# Designing an antibody Fv against an HTH marR-type domain-containing protein

The target is an HTH marR-type domain-containing protein, possibly a single domain of it: MHGFVMQAIGPQGTTAVDLGHTLGVTKQAAGKTIETLERIGYVERTRDPEDTRRKIVRLTPYGMDALARSAQIFDDLRARWSATLGEDRLQALESDLRKVTPADLWRLDAPGWFGTM

The starting Fv, with VH and VL each numbered sequentially: VH: EVQLQESGPSLVKPSQTLSLTCSVTGDVSKFAFWSWIRKFPGNKLEYMGYITYKDETDYHPSLKSRISITRDTSKNQHYLQLSSVTTEDTATYYCANFQGYYWGEGTLVTVSA VL: DIVLTQSPATLSVTPGDSVSLSCRASQSIRKILHWYQQKSHESPRLLIKYATELMSGIPSRFSGSGSGTDFTLSINSVETEDFGMYFCQQLRSSPITFGGGTKLEIK

Predicted complex (target, then binder):
């Protein structure tokens, strides 16, 4: 499941180095993930308009659609949890998880968190 | 159920900025992405761009210098601004979610002196 | 930009006929193509996503096929409610583009 990584890339894009820093992984690991996503069709490389020697990795509309579908799935799951626990209890649980989770891992929104666990 | 409704002026003068609001009601995902699409006379559709729940945007290259898509989550609204309009911007403007499941009714905007 | 060419531009038929609408892409888009219907005075309606996946609530007389550059929307036994415009849309690469449309009209 690559939803977490795809959120870090986004429609505006990033470099493999910056992606590695954002995710807390090596440049080599980020590069392999980019290759997989490119093969799937979720990302594409473009030249950086500010520096034509660089390549920017960005989500394709197909990748953005996959990310949007993943977000809907987690919304549906959260709705079911809210129906079981109550919204107040669920918000308290989410708040507690944020308190014990490293900030750089949690900087992503709820779908990224739930999508990789 | 999700409903979208476009609002804004139906007549805009050339060189002005076209500004439209999309109001969203119903049980919408807080992680939805929102799109603007227009249909020209002659039934040609153009995908103008979208905005994500992280306020990231992607615009059609031909519009990139004139378009802005923004949102206000507290009002469940998102907005289209298109500057320096000409008569060639006369179209029916739609808002939709990114996946295309929910569309507004559309609003005809005429650009005329 | 990926250009989508739809043919024919207009298709005149009698209710009960079966029809096929063509969409051709200027380069491979795999199966990353959607079909929309738009009736007069209505908003577009998503019929089929990813070339073949029929949307919930869409009658089974609609089907899609194709991959790569050649795609077909088929309607078996056209009903009066089916008349209107049909558009294909690709999401393989930015910018997202639509085809020019096919008008399905009563003969």

All structures and changes in binding here come from computational prediction, not laboratory measurement.

## 1. VL R30L and VL R92K

Following VL R30L and VL R92K, predicted binding is essentially unaltered, so the starting design remains the baseline. In CDR-L1, VL R30 hydrogen-bonds to the backbone of target R39 and I40, whereas leucine makes no lasting contact. In CDR-L3, lysine only grazes target T60 and P61, much as arginine does. The bonds from VL R30 appear dispensable, at least in this pairing.

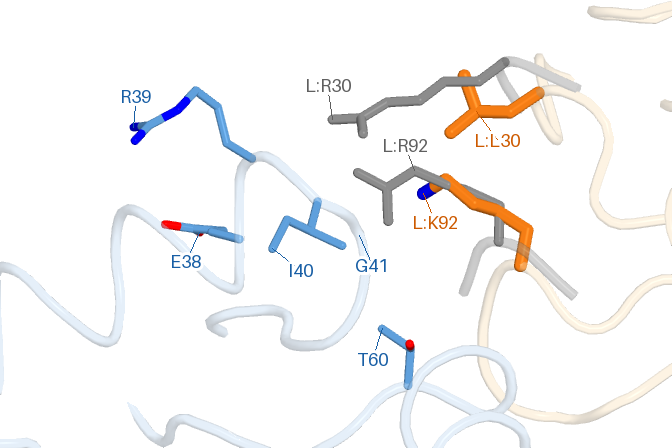
VL R30L and VL R92K near target R39, I40, G41 and T60, with old side chains gray, new ones orange and target residues blue. Each close-up shows one of several predicted models, with close polar atoms joined by dashes; the description keeps to bonds found in a majority of the models.

## 2. VL R92V

Predicted binding, given VL R92V, stays level, and the baseline is unchanged. Valine brushes target T60 and P61 but no longer reaches G41, and VL R30 loses its bond to the target R39 backbone. With so little contact, this position seems to need neither length nor charge.

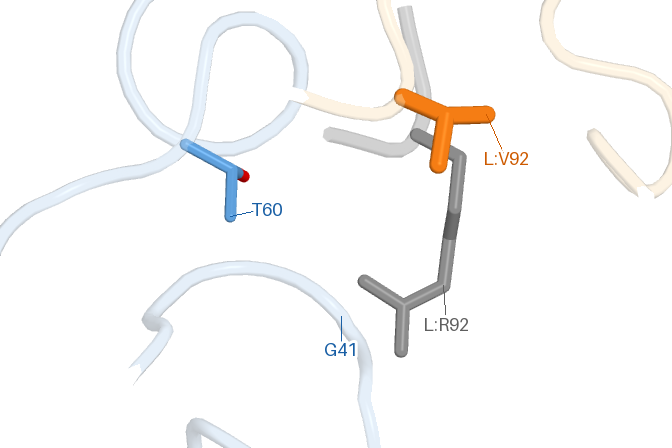
VL R92V near target G41 and T60.

## 3. VH T57Q

Once VH T57Q is introduced, the Fv is predicted to bind about as before, and the mutation is not kept. Both residues at this CDR-H2 position hydrogen-bond to target Q12 through their backbone, which likely explains why the side chain matters little.

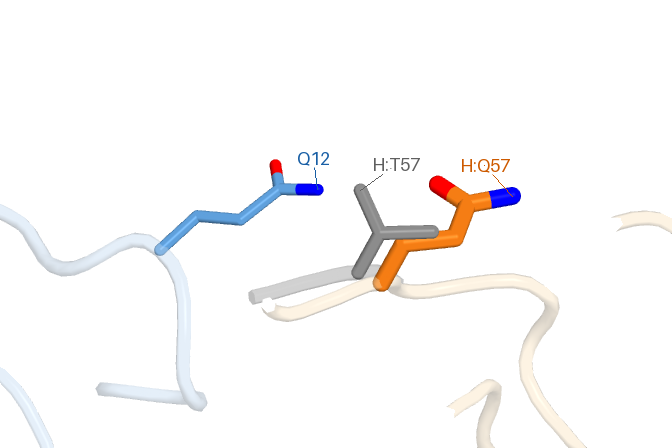
VH T57Q beside target Q12.

## 4. VL Y50F

Relative to the baseline, VL Y50F is predicted to bind far worse and is discarded. The CDR-L2 tyrosine rests against target Y62 and R69 and hydrogen-bonds to D65 and R69. Phenylalanine lacks only the hydroxyl, suggesting that a ring of this size needs polar help here. The variant cannot be placed reliably on the target, however, so that explanation is tentative.

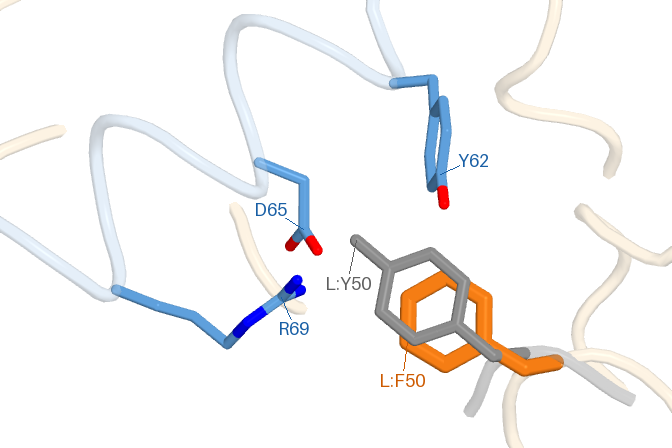
VL Y50F with target Y62, D65 and R69.

## 5. VH S29E and VL S93K

According to the prediction, the variant with VH S29E and VL S93K binds worse than the baseline, which stands. VH S29 in CDR-H1 hydrogen-bonds to target D75, while VL S93 in CDR-L3 lightly touches target E44 and P61. A glutamate beside D75 could be repelled, but the variant's pose is uncertain and neither mutation can be blamed individually.

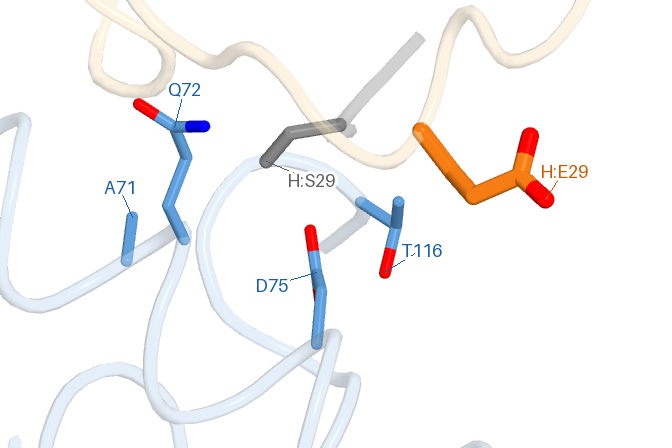
VH S29E near target A71, Q72, D75 and T116.

## 6. VH Q99R

With VH Q99R in place, the Fv is predicted to outperform the baseline, and this variant replaces it. The CDR-H3 glutamine lies against target A68. Arginine keeps that contact, extends along R69 and forms a salt bridge with D65. Its reach and charge plausibly outweigh the cost of approaching the positive target R69. Elsewhere, the VL S94 backbone gains a hydrogen bond to target E44, and VL Y50 loses its bond to target R69.

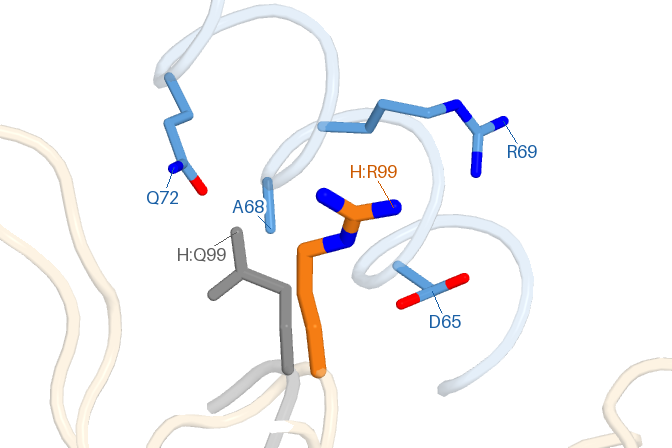
VH Q99R with target D65, A68, R69 and Q72.

## 7. VH Y53L

Following VH Y53L, predicted binding is about the same, so the baseline keeps its tyrosine. That CDR-H2 residue hydrogen-bonds to target Q7, whereas leucine only skims target A71 and W113. The VH F31 backbone meanwhile gains a bond to target D75. Either the tyrosine's bond contributes little or the new one offsets its loss.

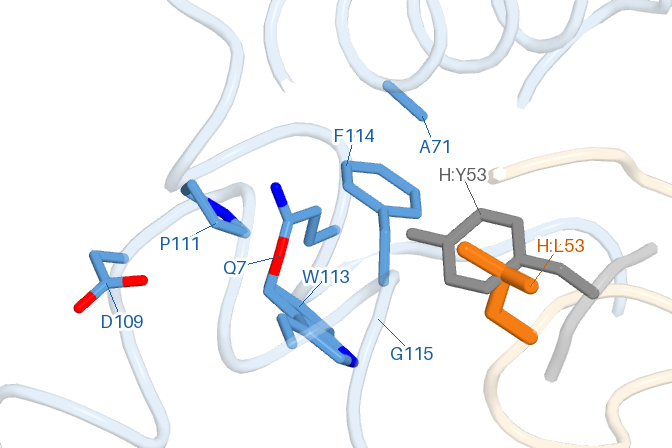
VH Y53L near target Q7, A71, D109 and W113.

## 8. VH F31R

Predicted binding, given VH F31R, rises, and the mutation joins VH Q99R in the baseline. The CDR-H1 phenylalanine sits against target A71 and D75. Arginine preserves both contacts, reaches F74 and forms a salt bridge with D75. It probably suits this site because its hydrocarbon stem can lie along the helix while its tip pairs with the acid.

VH K54 also gains a hydrogen bond to target Q7. VH R99 loses its salt bridge to target D65, so that pairing is not constant across the models.

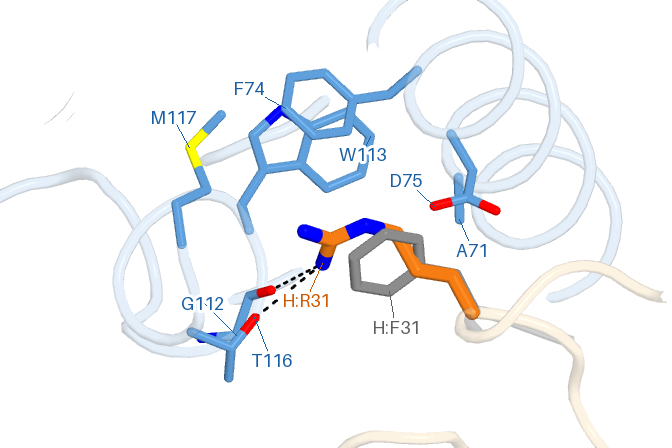
VH F31R with target A71, F74, D75, G112 and W113.

## 9. VH K54Q and VL S94H

Once VH K54Q and VL S94H are introduced, the Fv is expected to bind as before, and neither is retained. In CDR-H2, glutamine reduces the lysine's hydrogen bond with target Q7 to a faint contact. In CDR-L3, histidine keeps the backbone bond to target E44 but leans on R58 instead of P61. VH D58 also comes against target P11. These changes may each be minor, or they may cancel.

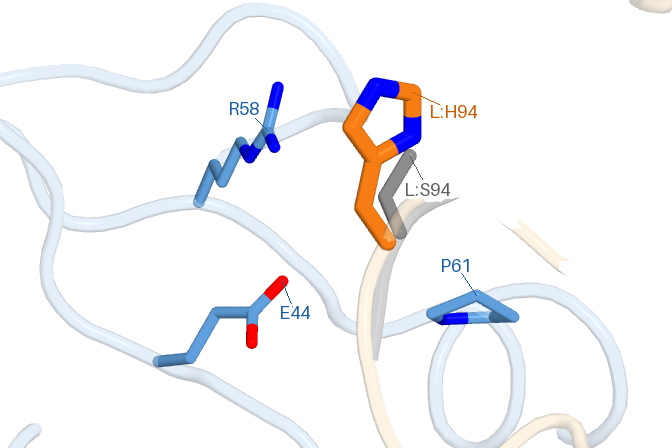
VL S94H with target E44, R58 and P61.

## 10. VH R99Q and VL Y50D

Relative to the baseline, VH R99Q with VL Y50D is predicted to bind far worse, and both are dropped. VH Q99 hydrogen-bonds to target D65 but gives up the arginine's contacts with A68 and R69. VL D50 hydrogen-bonds to target Y62, losing the tyrosine's packing there and its bond to D65. VH S29 and VH K30 also let go of target D75, as the pose shifts.

Undoing a favorable mutation and placing an acid near target D65 could both contribute, and their shares cannot be separated.

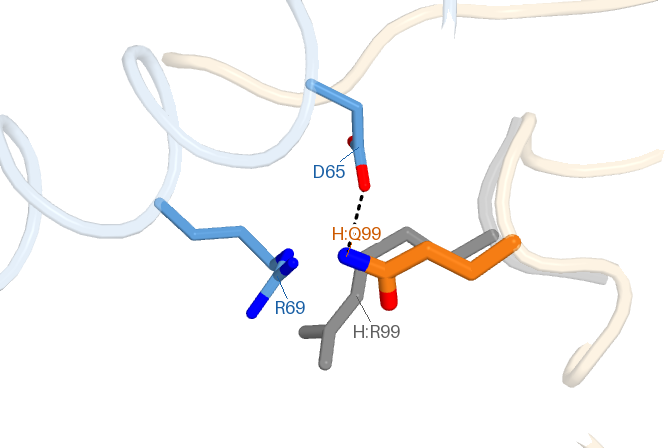
VH R99Q near target D65 and R69, with the old binder laid onto the new pose.

## 11. VH T57S

According to the prediction, VH T57S binds much like the baseline, which stays. The backbone hydrogen bond to target Q12 survives, as it does with glutamine. A shorter and a longer side chain now both suggest that the main chain does the work here.

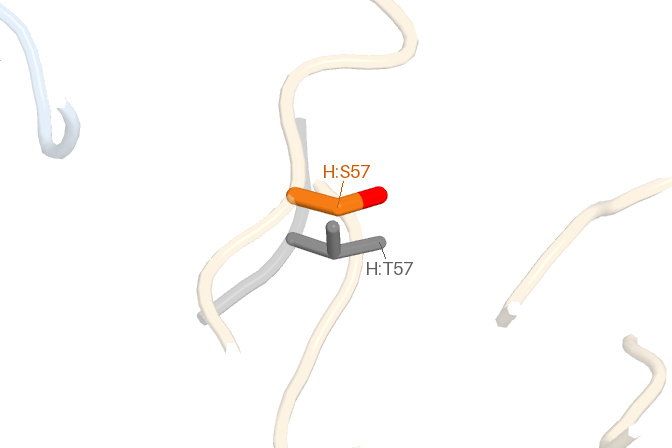
VH T57S, with no target residue close enough to be drawn.

## 12. VL K49R

With VL K49R in place, the Fv matches the baseline in predicted binding, and the mutation is set aside. At this framework position, lysine and arginine each form a salt bridge with target D65, so either seems adequate. VH R99 regains its own bridge to that aspartate without evident benefit, a reminder that an extra contact need not improve a design.

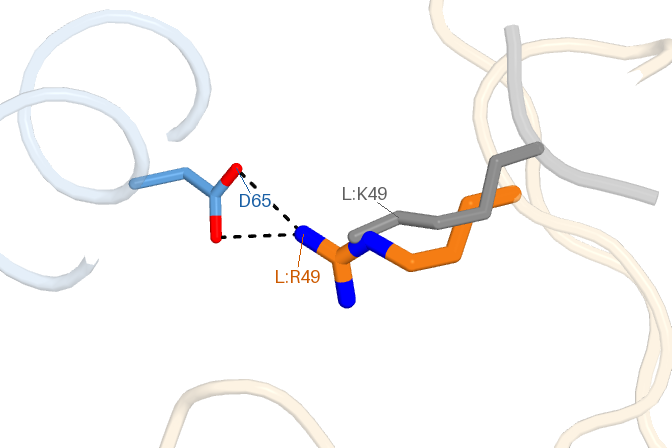
VL K49R beside target D65.

## 13. VH Y50R

Following VH Y50R, predicted binding is greatly reduced, and the tyrosine stays. Both side chains at this CDR-H2 position touch target M64, so the contacts alone do not explain the loss. One possibility is that arginine brings an unpaired charge to a nonpolar patch better served by an aromatic ring.

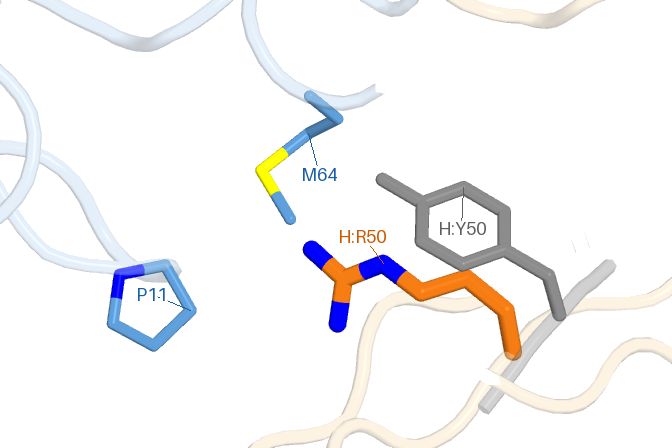
VH Y50R near target P11 and M64.

## 14. VH F98R

Predicted binding, given VH F98R, drops sharply, leaving the baseline unchanged. The CDR-H3 phenylalanine covers target M64 and D65. Arginine forms a salt bridge with D65 but abandons M64. The wider interface rearranges too: VH S29 and VH K30 release target D75, while VL R30 and VL R92 settle against target I40 and G41, respectively.

Compare VH F31R, where arginine keeps the ring's contacts and adds a charge pair. Here the charge pair replaces packing, apparently a poor trade.

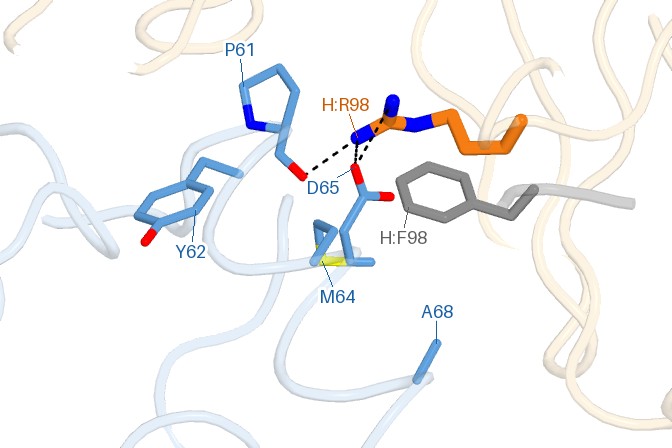
VH F98R with target P61, Y62, M64, D65 and A68.

## 15. VH S29R and VL S94N

Once VH S29R and VL S94N are introduced, the Fv is predicted to bind more tightly, and both enter the baseline. VH R29 gives up the serine's hydrogen bond to target D75 but still lies against it and forms a salt bridge with D76. VL N94 retains the backbone bond to target E44 and the contact with P61. It adds side-chain hydrogen bonds to E44 and the L59 backbone, and rests against R58.

Elsewhere, VH D58 forms a salt bridge with target R58, and VH R99 engages target D65 and Q72. Both mutations make chemical sense, one meeting an acidic patch and the other a polar strand edge, but the credit belongs to the pair.

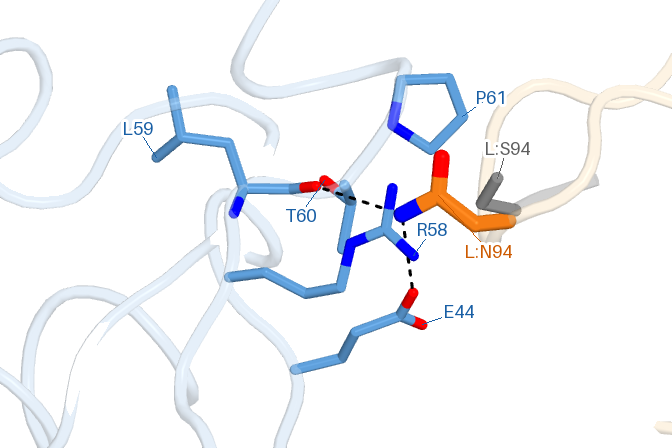
VL S94N with target E44, R58, L59, T60 and P61.

## 16. VL Y50W

Relative to the baseline, VL Y50W is predicted to bind about the same and is not carried forward. Tryptophan lies against target Y62 and D65 without the tyrosine's hydrogen bond to D65. That bond is therefore not indispensable. The larger ring may compensate where phenylalanine cannot, although the two are tested on different baselines.

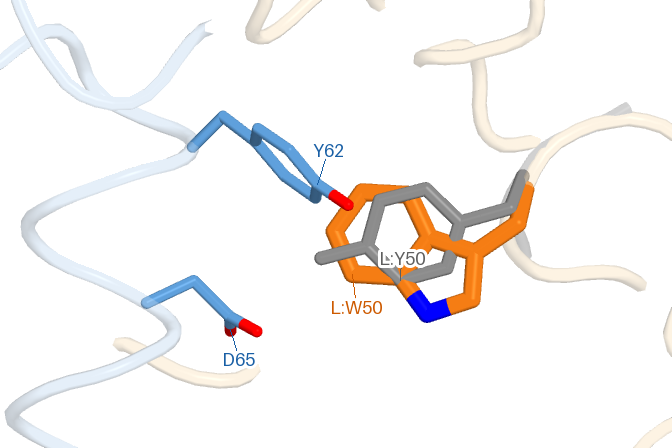
VL Y50W with target Y62 and D65.

## 17. VH R99E and VL N94S

According to the prediction, the variant with VH R99E and VL N94S binds worse than the baseline and is rejected. VH E99 touches only target A68, losing the arginine's contacts with D65, R69 and Q72. VL S94 keeps the backbone bond to target E44 and the P61 contact, but lacks the asparagine's additional interactions. The bridge from VH D58 to target R58 also disappears. Losses at either site could account for the decline.

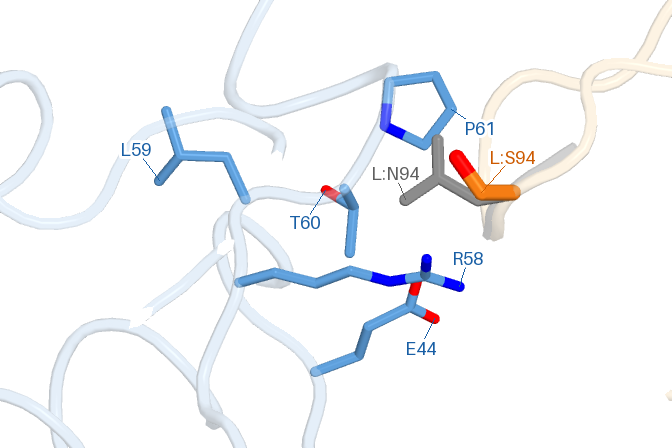
VL N94S with target E44, R58, L59, T60 and P61.

## 18. VH D58S and VL N94K

With VH D58S and VL N94K in place, the Fv is predicted to underperform the baseline by a wide margin, and neither is kept. In CDR-H2, serine loses the salt bridge to target R58 and finds no stable partner. VL K94 retains only the contact with target P61, losing even the backbone bond to E44. Removing an acid and adding a base near target R58 plausibly disrupts this region, though neither mutation is isolated.

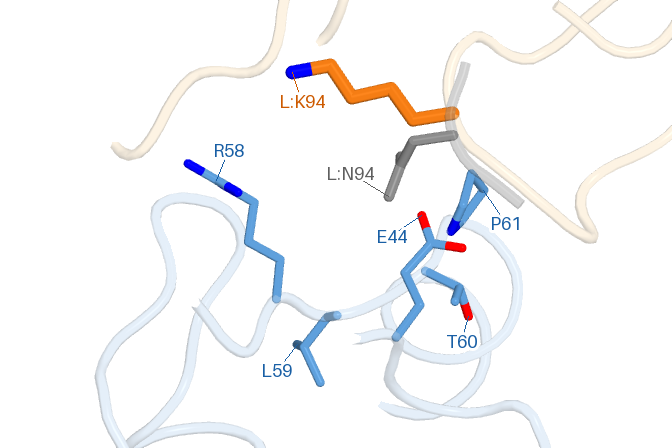
VL N94K with target E44, R58, L59, T60 and P61.

## What the target asks of a binder

The best design is variant 15, carrying VH S29R, VH F31R, VH Q99R and VL S94N. It has a confidently modelled interface and is predicted to bind far better than the starting Fv.

Its sequence: VH: EVQLQESGPSLVKPSQTLSLTCSVTGDVRKRAFWSWIRKFPGNKLEYMGYITYKDETDYHPSLKSRISITRDTSKNQHYLQLSSVTTEDTATYYCANFRGYYWGEGTLVTVSA VL: DIVLTQSPATLSVTPGDSVSLSCRASQSIRKILHWYQQKSHESPRLLIKYATELMSGIPSRFSGSGSGTDFTLSINSVETEDFGMYFCQQLRSNPITFGGGTKLEIK

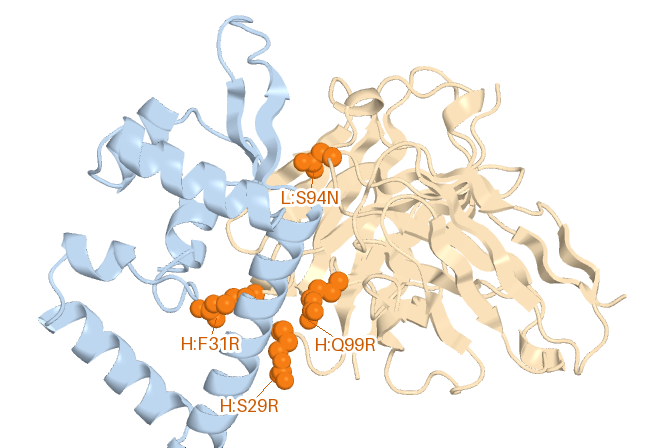
The final complex, with the target pale blue, the binder pale orange and the side chains that differ from the start as orange spheres.

The predictions favor long, positive side chains along the target helix bearing D65, D75 and D76. Arginine helps individually at VH 31 and VH 99, where it adds reach and charge while preserving packing. Support for arginine at VH 29 comes only jointly with VL N94.

Around target M64, they favor aromatic residues at VH 50 and VH 98. Beside target Y62, VL 50 accepts tyrosine or tryptophan. At the strands carrying target E44, R58 and L59, the favored combination is asparagine at VL 94 and aspartate at VH 58, although neither is tested alone. VH 53, VH 57 and VL 92 tolerate the substitutions tried, and either basic residue serves at VL 49.

The predictions argue against arginine at VH 50 or VH 98, and against phenylalanine at VL 50. Paired mutations also caution against acids at VH 29, VH 99 and VL 50, and against lysine at VL 94. Overall, they favor adding charge pairs where the existing packing survives, while keeping aromatic cover over target M64 and Y62.